Designing an antibody Fv against a YlbF family regulator

The target is a YlbF family regulator, possibly a single domain of it. The binding site lies across helices that mix hydrophobic patches with charged side chains. Every structure and every shift in binding described here is computed rather than measured.

Target sequence: MASVYELARNLGEELKNTPQVMELMSAKKAYEESPEIAAAVEEYTRLHQEFEAKMQKGGISAEEQKAFSEDMAKRGEEIRNNKIAADLFAAEMNFNNFMNSIFTIVTSTLTGEEPAESGCSPSACASCGGGCH

Starting Fv: VH: QVQLVQSGAEVKKPGSSVKVSCKASGGYFGNYFMHWVRQAPGQGLEYLGYIDLYNGNTNYNEKFKGRVTITADKSTSTAYMELSSLRSEDTAVYYCARGDFLRPPDGFEYWGQGTMVTVSS VL: DVVMTQSPLSLPVTLGQPASISCRSSQSLQSLSFGTNLYWFQQRPGQSPRRLIYKVSNRASGVPDRFSGSGSGTDFTLKISRVEAEDVGVYYCMQALQLPWTFGQGTKLEIK

This is the structural model for those sequences.
């Protein structure tokens, strides 16, 4: 008789083969291995921290602040518009929505408020004479 | 230094709408998300949603979908949150909070001072 | 939605003594993409919240080192090694794994 922990482990193994997980893992790998995006993010973060430290010390001229703001805006735009970064953000969102659906199935099963599964739509059930739900 | 300055307190009747503004000043702009969070008197924090200040994309807490609208004006560095069909339980302090666009997120690094919205008949 | 549960909800502490606040999530906050998305905020009386801890254990800029965060999975802890008078307020945990982002109920820290 499988324990709850064994069932959870089995779910994890099955999740590995879903498009949502495979796409996220592929996008994450591409992001982590991209020297271009990794360097850009690292430098952006470093510059932000450096600027915050200078602001605490005081004495940043209006010209320096404007120049920094323009540089950071350009750097941020390059990161946002990078295809690898954009693909990762999309894959993350898709994965999170998918996992929310999985947890909803679990919690609704616990409460007895099971939502209708999308696999038995009226069009998909036309041939089964109302045996779908 | 970055400051988020919100519009003043509002008193509203049930069924009306309120629009709260949040102006960002100092630092650099356009690469952030502006989040909205509320706090009923004596209660905890509740997330409303965000707008991406760069591209205008929004995401709303489903609890408020259909009643909340978040917008932004890049030229004035101002974000707006409008809540419609107000009820007495919408009485709260409404906060804007800025987060970065990077993944993973660093959370809300700056908060506005809050805007009290009172809904009473 | 991910439910965040804090304990205790009220925490009276003697000045100079340690304090510990627990936060528990209804599901694991471990992300396949990036770390653990658990955050702590402090709200002093009459003020806006401020960020204390991001991603479980990283102190935000300007936060004293007497504050520390720890935990993993579904169980997280904020510790104050020596409570000072300025630490009075309400402390919130938040998850940022899944929209909508959700907060714990808050823990009111008071000086005995």
């Amino acid at each position: 008789m499988a324990s709850v922990y064994e069932l959870a482990r089995n779910l994890g193994e099955e999740l590995k083969n879903t498009p949502q997980v495979m796409e996220l893992m592929s996008a994450k790998k591409a992001y982590e291995e991209s020297p271009e995006i990794a360097a850009a993010v690292e430098e952006y973060t470093r510059l932000h921290q450096e600027f915050e430290a200078k602001m605490q010390k005081g004495g940043i001229s209006a010209e320096e602040q404007k120049a920094f703001s323009e540089d950071m805006a350009k750097r941020g735009e390059e990161i946002r518009n990078n295809k690898i970064a954009a693909d990762l953000f999309a894959a993350e969102m898709n994965f999170n929505n998918f996992m929310n659906s999985i947890f909803t199935i679990v919690t609704s099963t616990l409460t007895g408020e099971e939502p209708a599964e999308s696999g038995c739509s009226p069009s998909a059930c036309a041939s089964c004479g109302g045996g779908c739900h | 230094q970055v400051q988020l300055v919100q519009s003043g307190a509002e008193v509203k009747k049930p069924g009306s709408s309120v629009k709260v503004s949040c102006k960002a000043s100092g630092g650099y702009f356009g690469n952030y998300f502006m989040h909205w969070v509320r706090q009923a008197p004596g209660q905890g924090l509740e997330y409303l949603g965000y707008i991406d200040l760069y591209n205008g994309n929004t995401n709303y807490n489903e609890k408020f979908k259909g009643r909340v609208t978040i917008t932004a004006d890049k030229s004035t560095s101002t974000a707006y949150m409008e809540l419609s069909s107000l009820r007495s339980e919408d009485t709260a302090v409404y906060y804007c909070a800025r987060g970065d666009f990077l993944r993973p997120p660093d959370g809300f690094e700056y908060w506005g001072q809050g805007t009290m919205v009172t809904v009473s008949s | 939605d991910v439910v965040m549960t804090q304990s205790p909800l009220s925490l009276p502490v003697t000045l100079g003594q340690p304090a510990s606040i627990s936060c528990r999530s209804s599901q694991s906050l471990q992300s396949l993409s990036f770390g653990t998305n658990l955050y702590w905020f402090q709200q002093r009386p009459g003020q806006s919240p401020r960020r204390l801890i991001y991603k479980v254990s990283n102190r935000a800029s300007g936060v004293p080192d007497r504050f520390s965060g720890s935990g993993s999975g579904t169980d997280f802890t904020l510790k104050i090694s020596r409570v000072e008078a300025e630490d009075v307020g309400v402390y919130y945990c938040m998850q940022a794994l899944q929209l909508p982002w959700t907060f714990g109920q808050g823990t009111k820290l008071e000086i005995k």

Binder residues are marked HC (heavy chain) or LC (light chain), and unmarked residues are the target's. Numbering is sequential along each chain, without an antibody scheme.

Initially, the HC loops reach Y44, M72 and R80, while the LC loops reach L24, E92 and N96. Each trial alters the incumbent, the best design so far, and is compared with it.

1. Swapping in HC P105F and LC S33T is predicted to strengthen binding, and both carry forward. In CDR-H3, the proline had no steady contact, whereas phenylalanine rests on M93. In CDR-L1, threonine keeps serine's hydrogen bond to E92, loses a backbone bond to K28, and packs against K28 and L88. Both add nonpolar surface, but the pose also shifts, bringing new CDR-H1 hydrogen bonds, so neither earns sole credit.

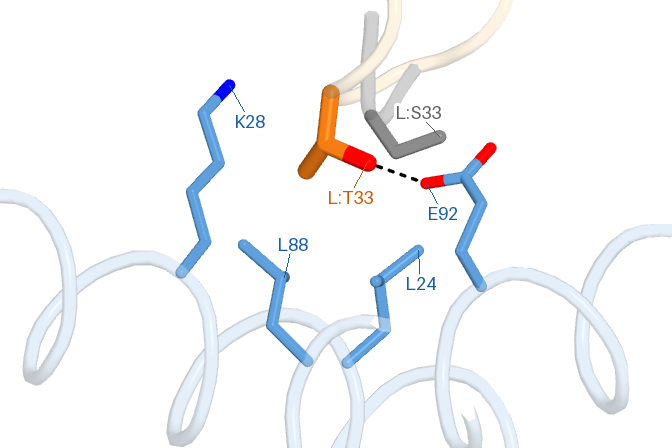
LC S33T near L24, K28, L88 and E92, with the old side chain gray, the new one orange and target residues blue. Dashes in these pictures mark polar contacts in a single prediction; the text counts only contacts that most of the models share.

2. Here HC F101Y with LC S31N sharply lowers predicted binding, and the incumbent stays. The CDR-H3 phenylalanine lay against Y44, G76, I79 and R80, and the CDR-L1 serine hydrogen-bonded to E92. An added hydroxyl or a longer amide may fit poorly in this arrangement, but the variant cannot be placed reliably enough to tell.

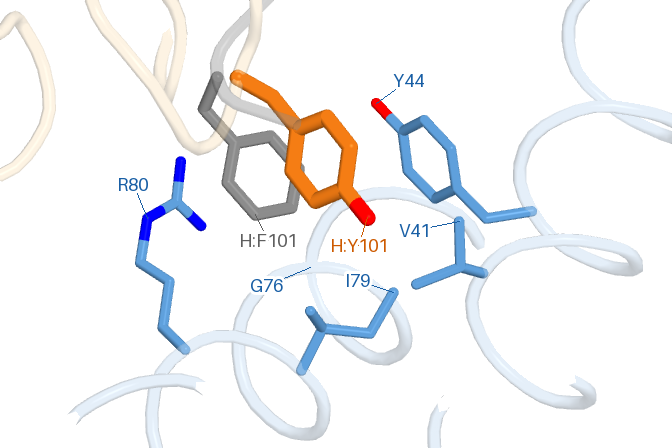
HC F101Y near Y44, G76, I79 and R80, with the variant laid onto the earlier pose.

3. Introducing HC D100V, LC T33R and LC F34N greatly reduces predicted affinity, so none is kept. The CDR-H3 aspartate hydrogen-bonded to Y44, which valine's side chain cannot do. Arginine brings a positive charge where threonine touched K28, and asparagine removes a CDR-L1 ring that leaned on E92. Any of these could hurt, and no dependable pose emerges.

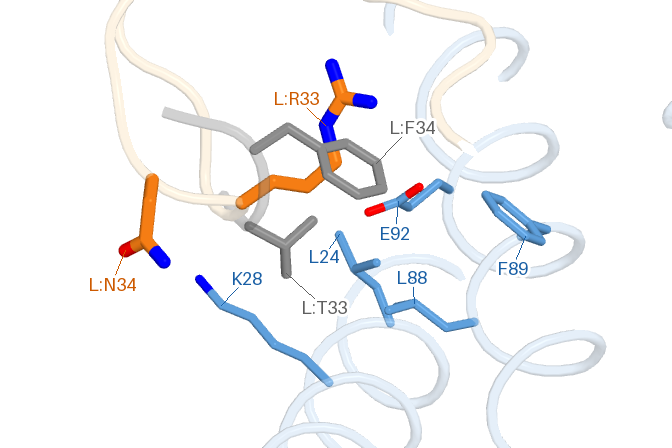
LC T33R and LC F34N near K28, L88, F89 and E92.

4. Swapping in HC G30P, HC F101Y and LC T33S is expected to weaken binding, and the incumbent stands. Proline in CDR-H1 loses glycine's backbone hydrogen bond to R80. In the shifted pose, tyrosine meets R80 and F89 but gives up Y44, G76 and I79. Serine still bonds to E92 but no longer packs against K28 and L88. These losses seem to outweigh new contacts elsewhere.

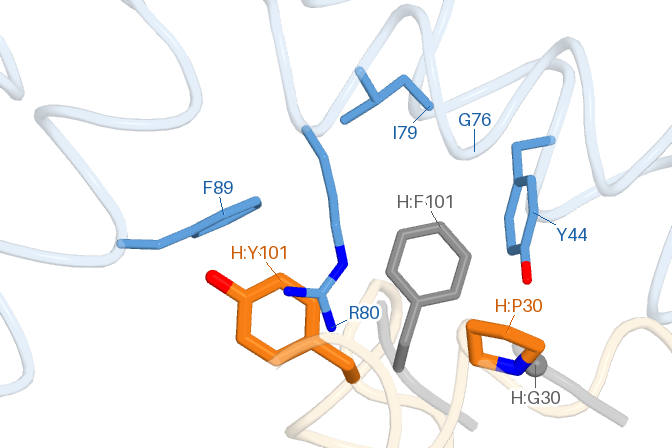
HC F101Y and HC G30P with Y44, I79, R80 and F89.

5. Here HC G27R with LC L32I lowers computed binding steeply, and both are dropped. The CDR-H1 glycine only grazed F68 and S69, while the CDR-L1 leucine sat against L24 and F95, its backbone bonded to K28. Isoleucine branches closer to the backbone and arginine needs far more room than glycine, but without a trustworthy pose the cause stays open.

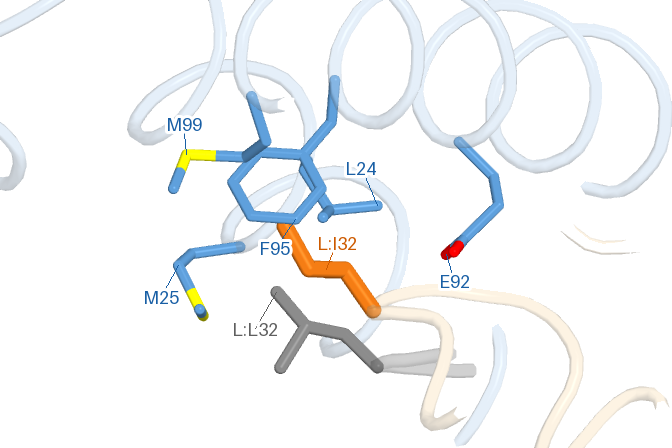
LC L32I near L24, M25 and F95, with the variant overlaid on the earlier pose.

6. Introducing HC P104Y and LC L32F leaves predicted affinity about the same, so the incumbent remains. Neither proline nor tyrosine makes a steady contact from this CDR-H3 position. Phenylalanine keeps leucine's packing with L24 and F95 and adds M25, suggesting that this hydrophobic patch can accept a ring. However, the pose shifts, and the backbone bond to K28 and the salt bridge from HC R98 to E52 disappear.

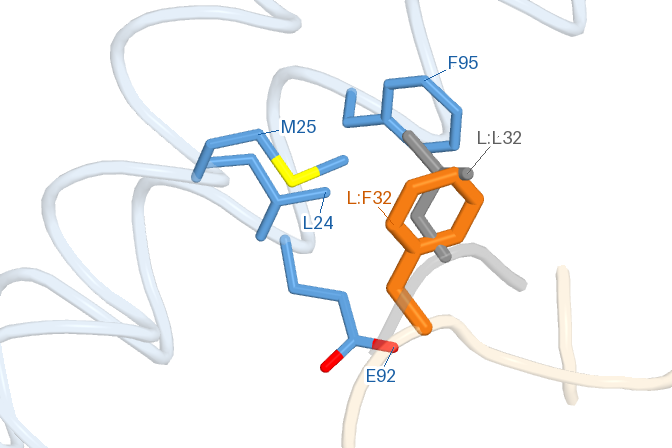
LC L32F beside L24, M25, E92 and F95.

7. Swapping in HC Y28R, HC Y54F and LC L32V gives a much weaker predicted binder, which is set aside. HC Y28 in CDR-H1 rested on A73, and HC Y54 in CDR-H2 lay along E77 and R80, hydrogen-bonding to E77. Phenylalanine lacks tyrosine's hydroxyl, and valine may be too short for L24 and F95. The variant's placement is too uncertain to check either idea.

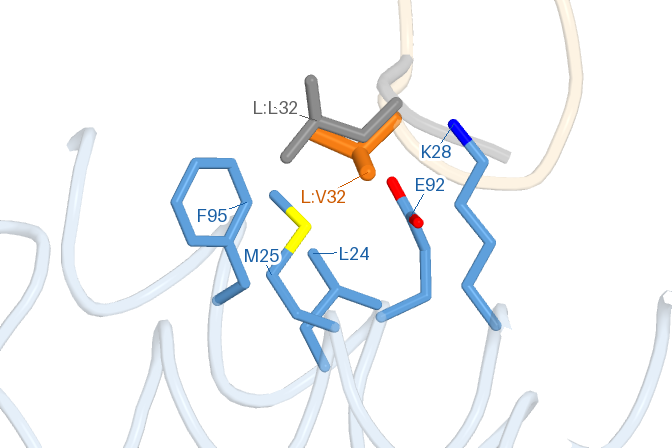
LC L32V near L24, K28 and F95, with the variant laid onto the earlier pose.

8. Here HC L102D with LC Q98M cuts modelled binding severely, and the incumbent holds. The CDR-H3 leucine nestled among V41, Y44 and I79, and the CDR-L3 glutamine touched N100. No reliable pose results. Burying a carboxylate among hydrophobic groups is usually costly, which makes aspartate a plausible cause, though methionine may contribute.

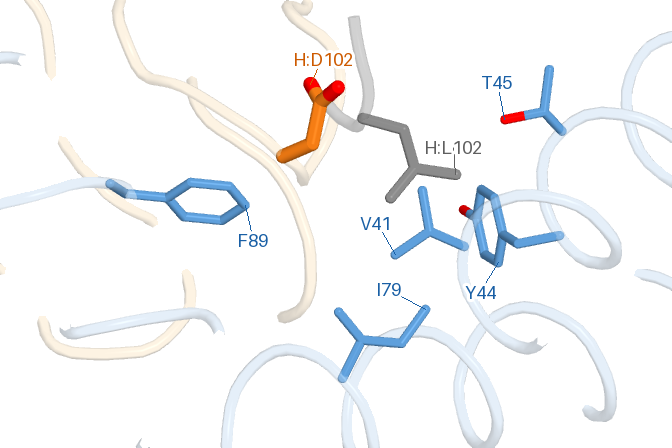
HC L102D with V41, Y44, I79 and F89.

9. Introducing HC D100T and LC L32D lowers expected affinity by a wide margin, and neither is retained. Threonine may not reproduce aspartate's hydrogen bond to Y44, while the LC change puts a charge where leucine met the nonpolar L24 and F95. Both explanations are inferences from the old contacts, since the new complex is uncertain.

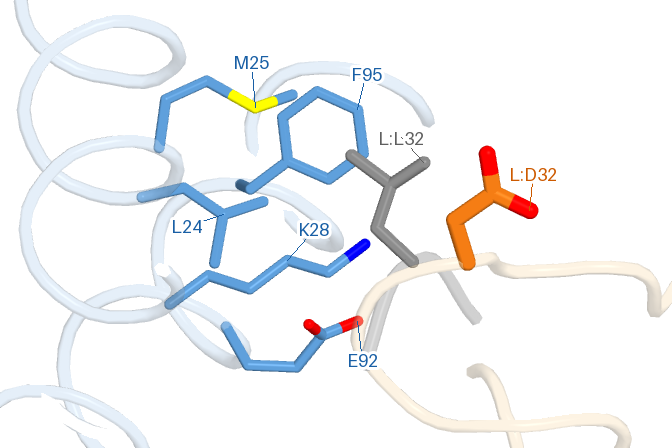
LC L32D near L24, E92 and F95, with the variant overlaid on the earlier pose.

10. Swapping in HC L102F, LC N37R and LC A96S is predicted to give a stronger binder, which becomes the incumbent. As the pose shifts, phenylalanine keeps leucine's contact with I79 and trades V41 and Y44 for R80. In CDR-L1, arginine forms a salt bridge with E92, where the shorter, neutral asparagine had no steady partner. LC position 96, in CDR-L3, has no steady contact before or after. The charge pair is an appealing explanation, but it is not tested alone.

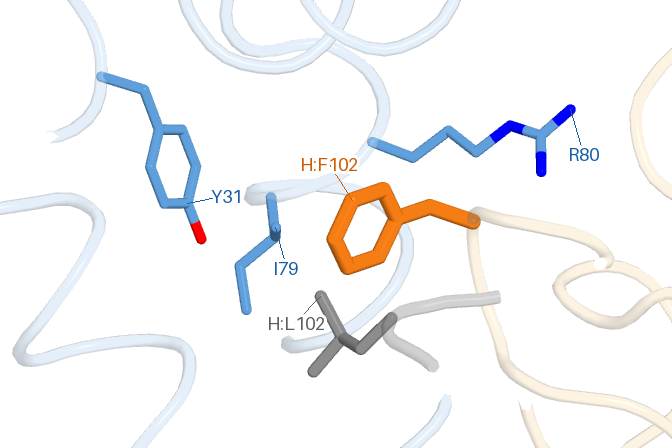
HC L102F near Y31, I79 and R80, with the old binder laid onto the new pose.

11. Here HC F33Y with LC T33S greatly lowers predicted binding, leaving the incumbent in place. The CDR-H1 phenylalanine lay against F89, a nonpolar partner with little to offer a hydroxyl. The threonine contacted L24, K28 and E92, and serine lacks its methyl group. With no credible pose, the two effects cannot be separated.

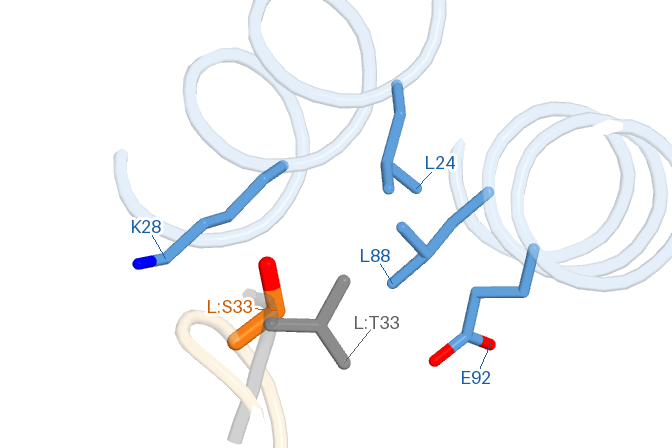
LC T33S near L24, K28 and E92, with the variant laid onto the earlier pose.

12. Introducing HC D100G and HC F101Y raises computed affinity, and both join the incumbent. By now the aspartate has no steady contact, and glycine makes none either. Phenylalanine touched Y44, G76, I79 and R80; tyrosine keeps Y44 and both packs against and hydrogen-bonds to H48. The same tyrosine accompanied losses in trials 2 and 4, so context probably matters. Glycine's flexibility or the neighbouring HC F102 may help it reach H48.

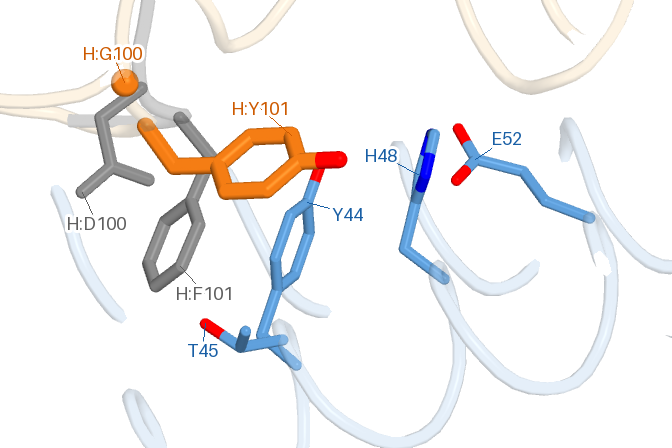
HC F101Y and HC D100G near Y44, T45, H48 and E52, with the old binder laid onto the new pose.

13. Swapping in HC G27A and LC T33V is expected to leave a weaker binder, so both are discarded. Alanine loses glycine's backbone hydrogen bond to Q65 and only brushes that helix. Valine, similar to threonine in shape, packs against K28, L88 and E92, but the hydrogen bonds to K28 and E92 vanish as the pose shifts. Lost polar contacts at either position could explain the decline.

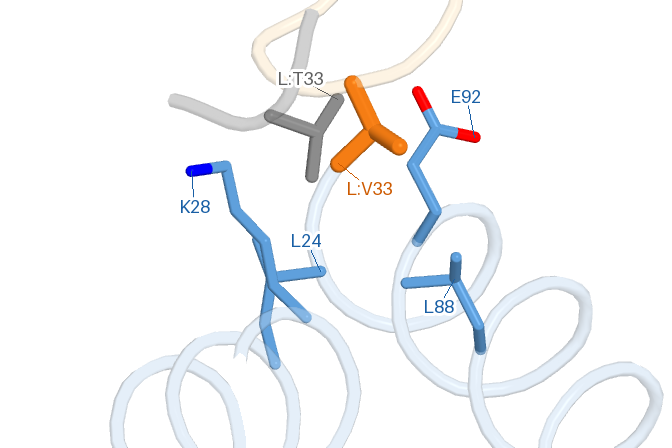
LC T33V beside L24, K28, L88 and E92.

14. Here HC Y54D with LC L99S lowers modelled binding drastically, and the incumbent stays. Aspartate removes the ring that lay along E77 and R80, and it may repel E77. In CDR-L3, leucine packed against N96 and made backbone bonds to N96 and N100; serine offers less packing surface. The variant has no dependable pose to confirm either effect.

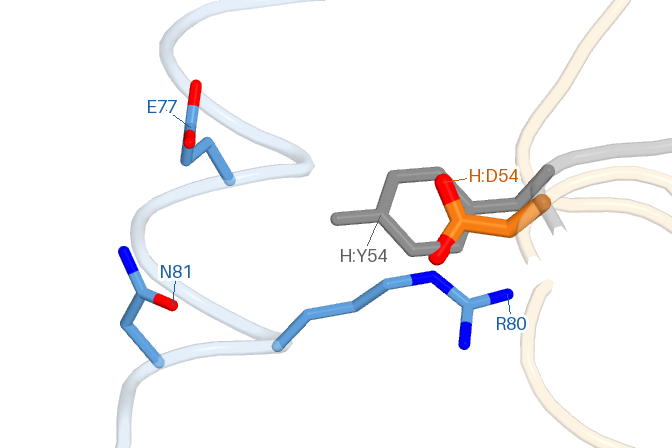
HC Y54D with E77, R80 and N81.

15. Introducing HC Y54R and HC Y110K sharply reduces predicted affinity, and neither is kept. The tyrosines hydrogen-bonded to E77 and, from CDR-H3, to E52. Positive side chains might seem suited to these glutamates, yet the variant cannot be placed with confidence. Arginine may be repelled by R80, and flexible chains may substitute poorly for flat rings.

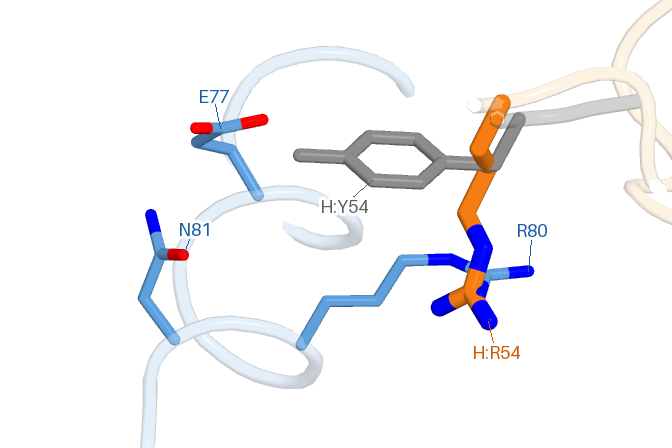
HC Y54R near E77, R80 and N81, with the variant overlaid on the earlier pose.

The best design overall comes from trial 12. It carries HC D100G, HC F101Y, HC L102F, HC P105F, LC S33T, LC N37R and LC A96S. It is predicted to bind far better than the start, with a confidently modelled interface.

Final Fv: VH: QVQLVQSGAEVKKPGSSVKVSCKASGGYFGNYFMHWVRQAPGQGLEYLGYIDLYNGNTNYNEKFKGRVTITADKSTSTAYMELSSLRSEDTAVYYCARGGYFRPFDGFEYWGQGTMVTVSS VL: DVVMTQSPLSLPVTLGQPASISCRSSQSLQSLTFGTRLYWFQQRPGQSPRRLIYKVSNRASGVPDRFSGSGSGTDFTLKISRVEAEDVGVYYCMQSLQLPWTFGQGTKLEIK

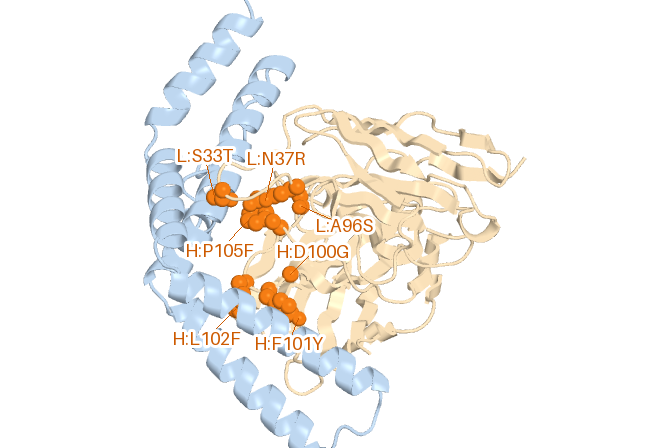
The final complex, with the target pale blue, the binder pale orange and side chains that differ from the start as orange spheres.

For this target, the predictions favor an aromatic CDR-H3: HC Y101 against Y44 and H48, HC F102 among Y44, I79, R80 and F89, and HC F105 on E92. They also favor complementary charges, with HC D52 facing R80, HC R98 facing E52, and HC R103 and LC R37 facing E92. Tyrosines at HC 54 and HC 110 supply hydrogen bonds to E77 and E52. LC 32 suits leucine or phenylalanine against L24 and F95, LC 33 suits threonine's combination of hydroxyl and methyl, and LC 97 to 99 hold N96 and N100 through hydrogen bonds.

The predictions disfavor variants that put aspartate into the hydrophobic contacts at HC 102 or LC 32, replace HC Y54 or LC T33, or enlarge HC G27. Because every trial combines changes, these preferences are best read as belonging to combinations, with each single position less certain.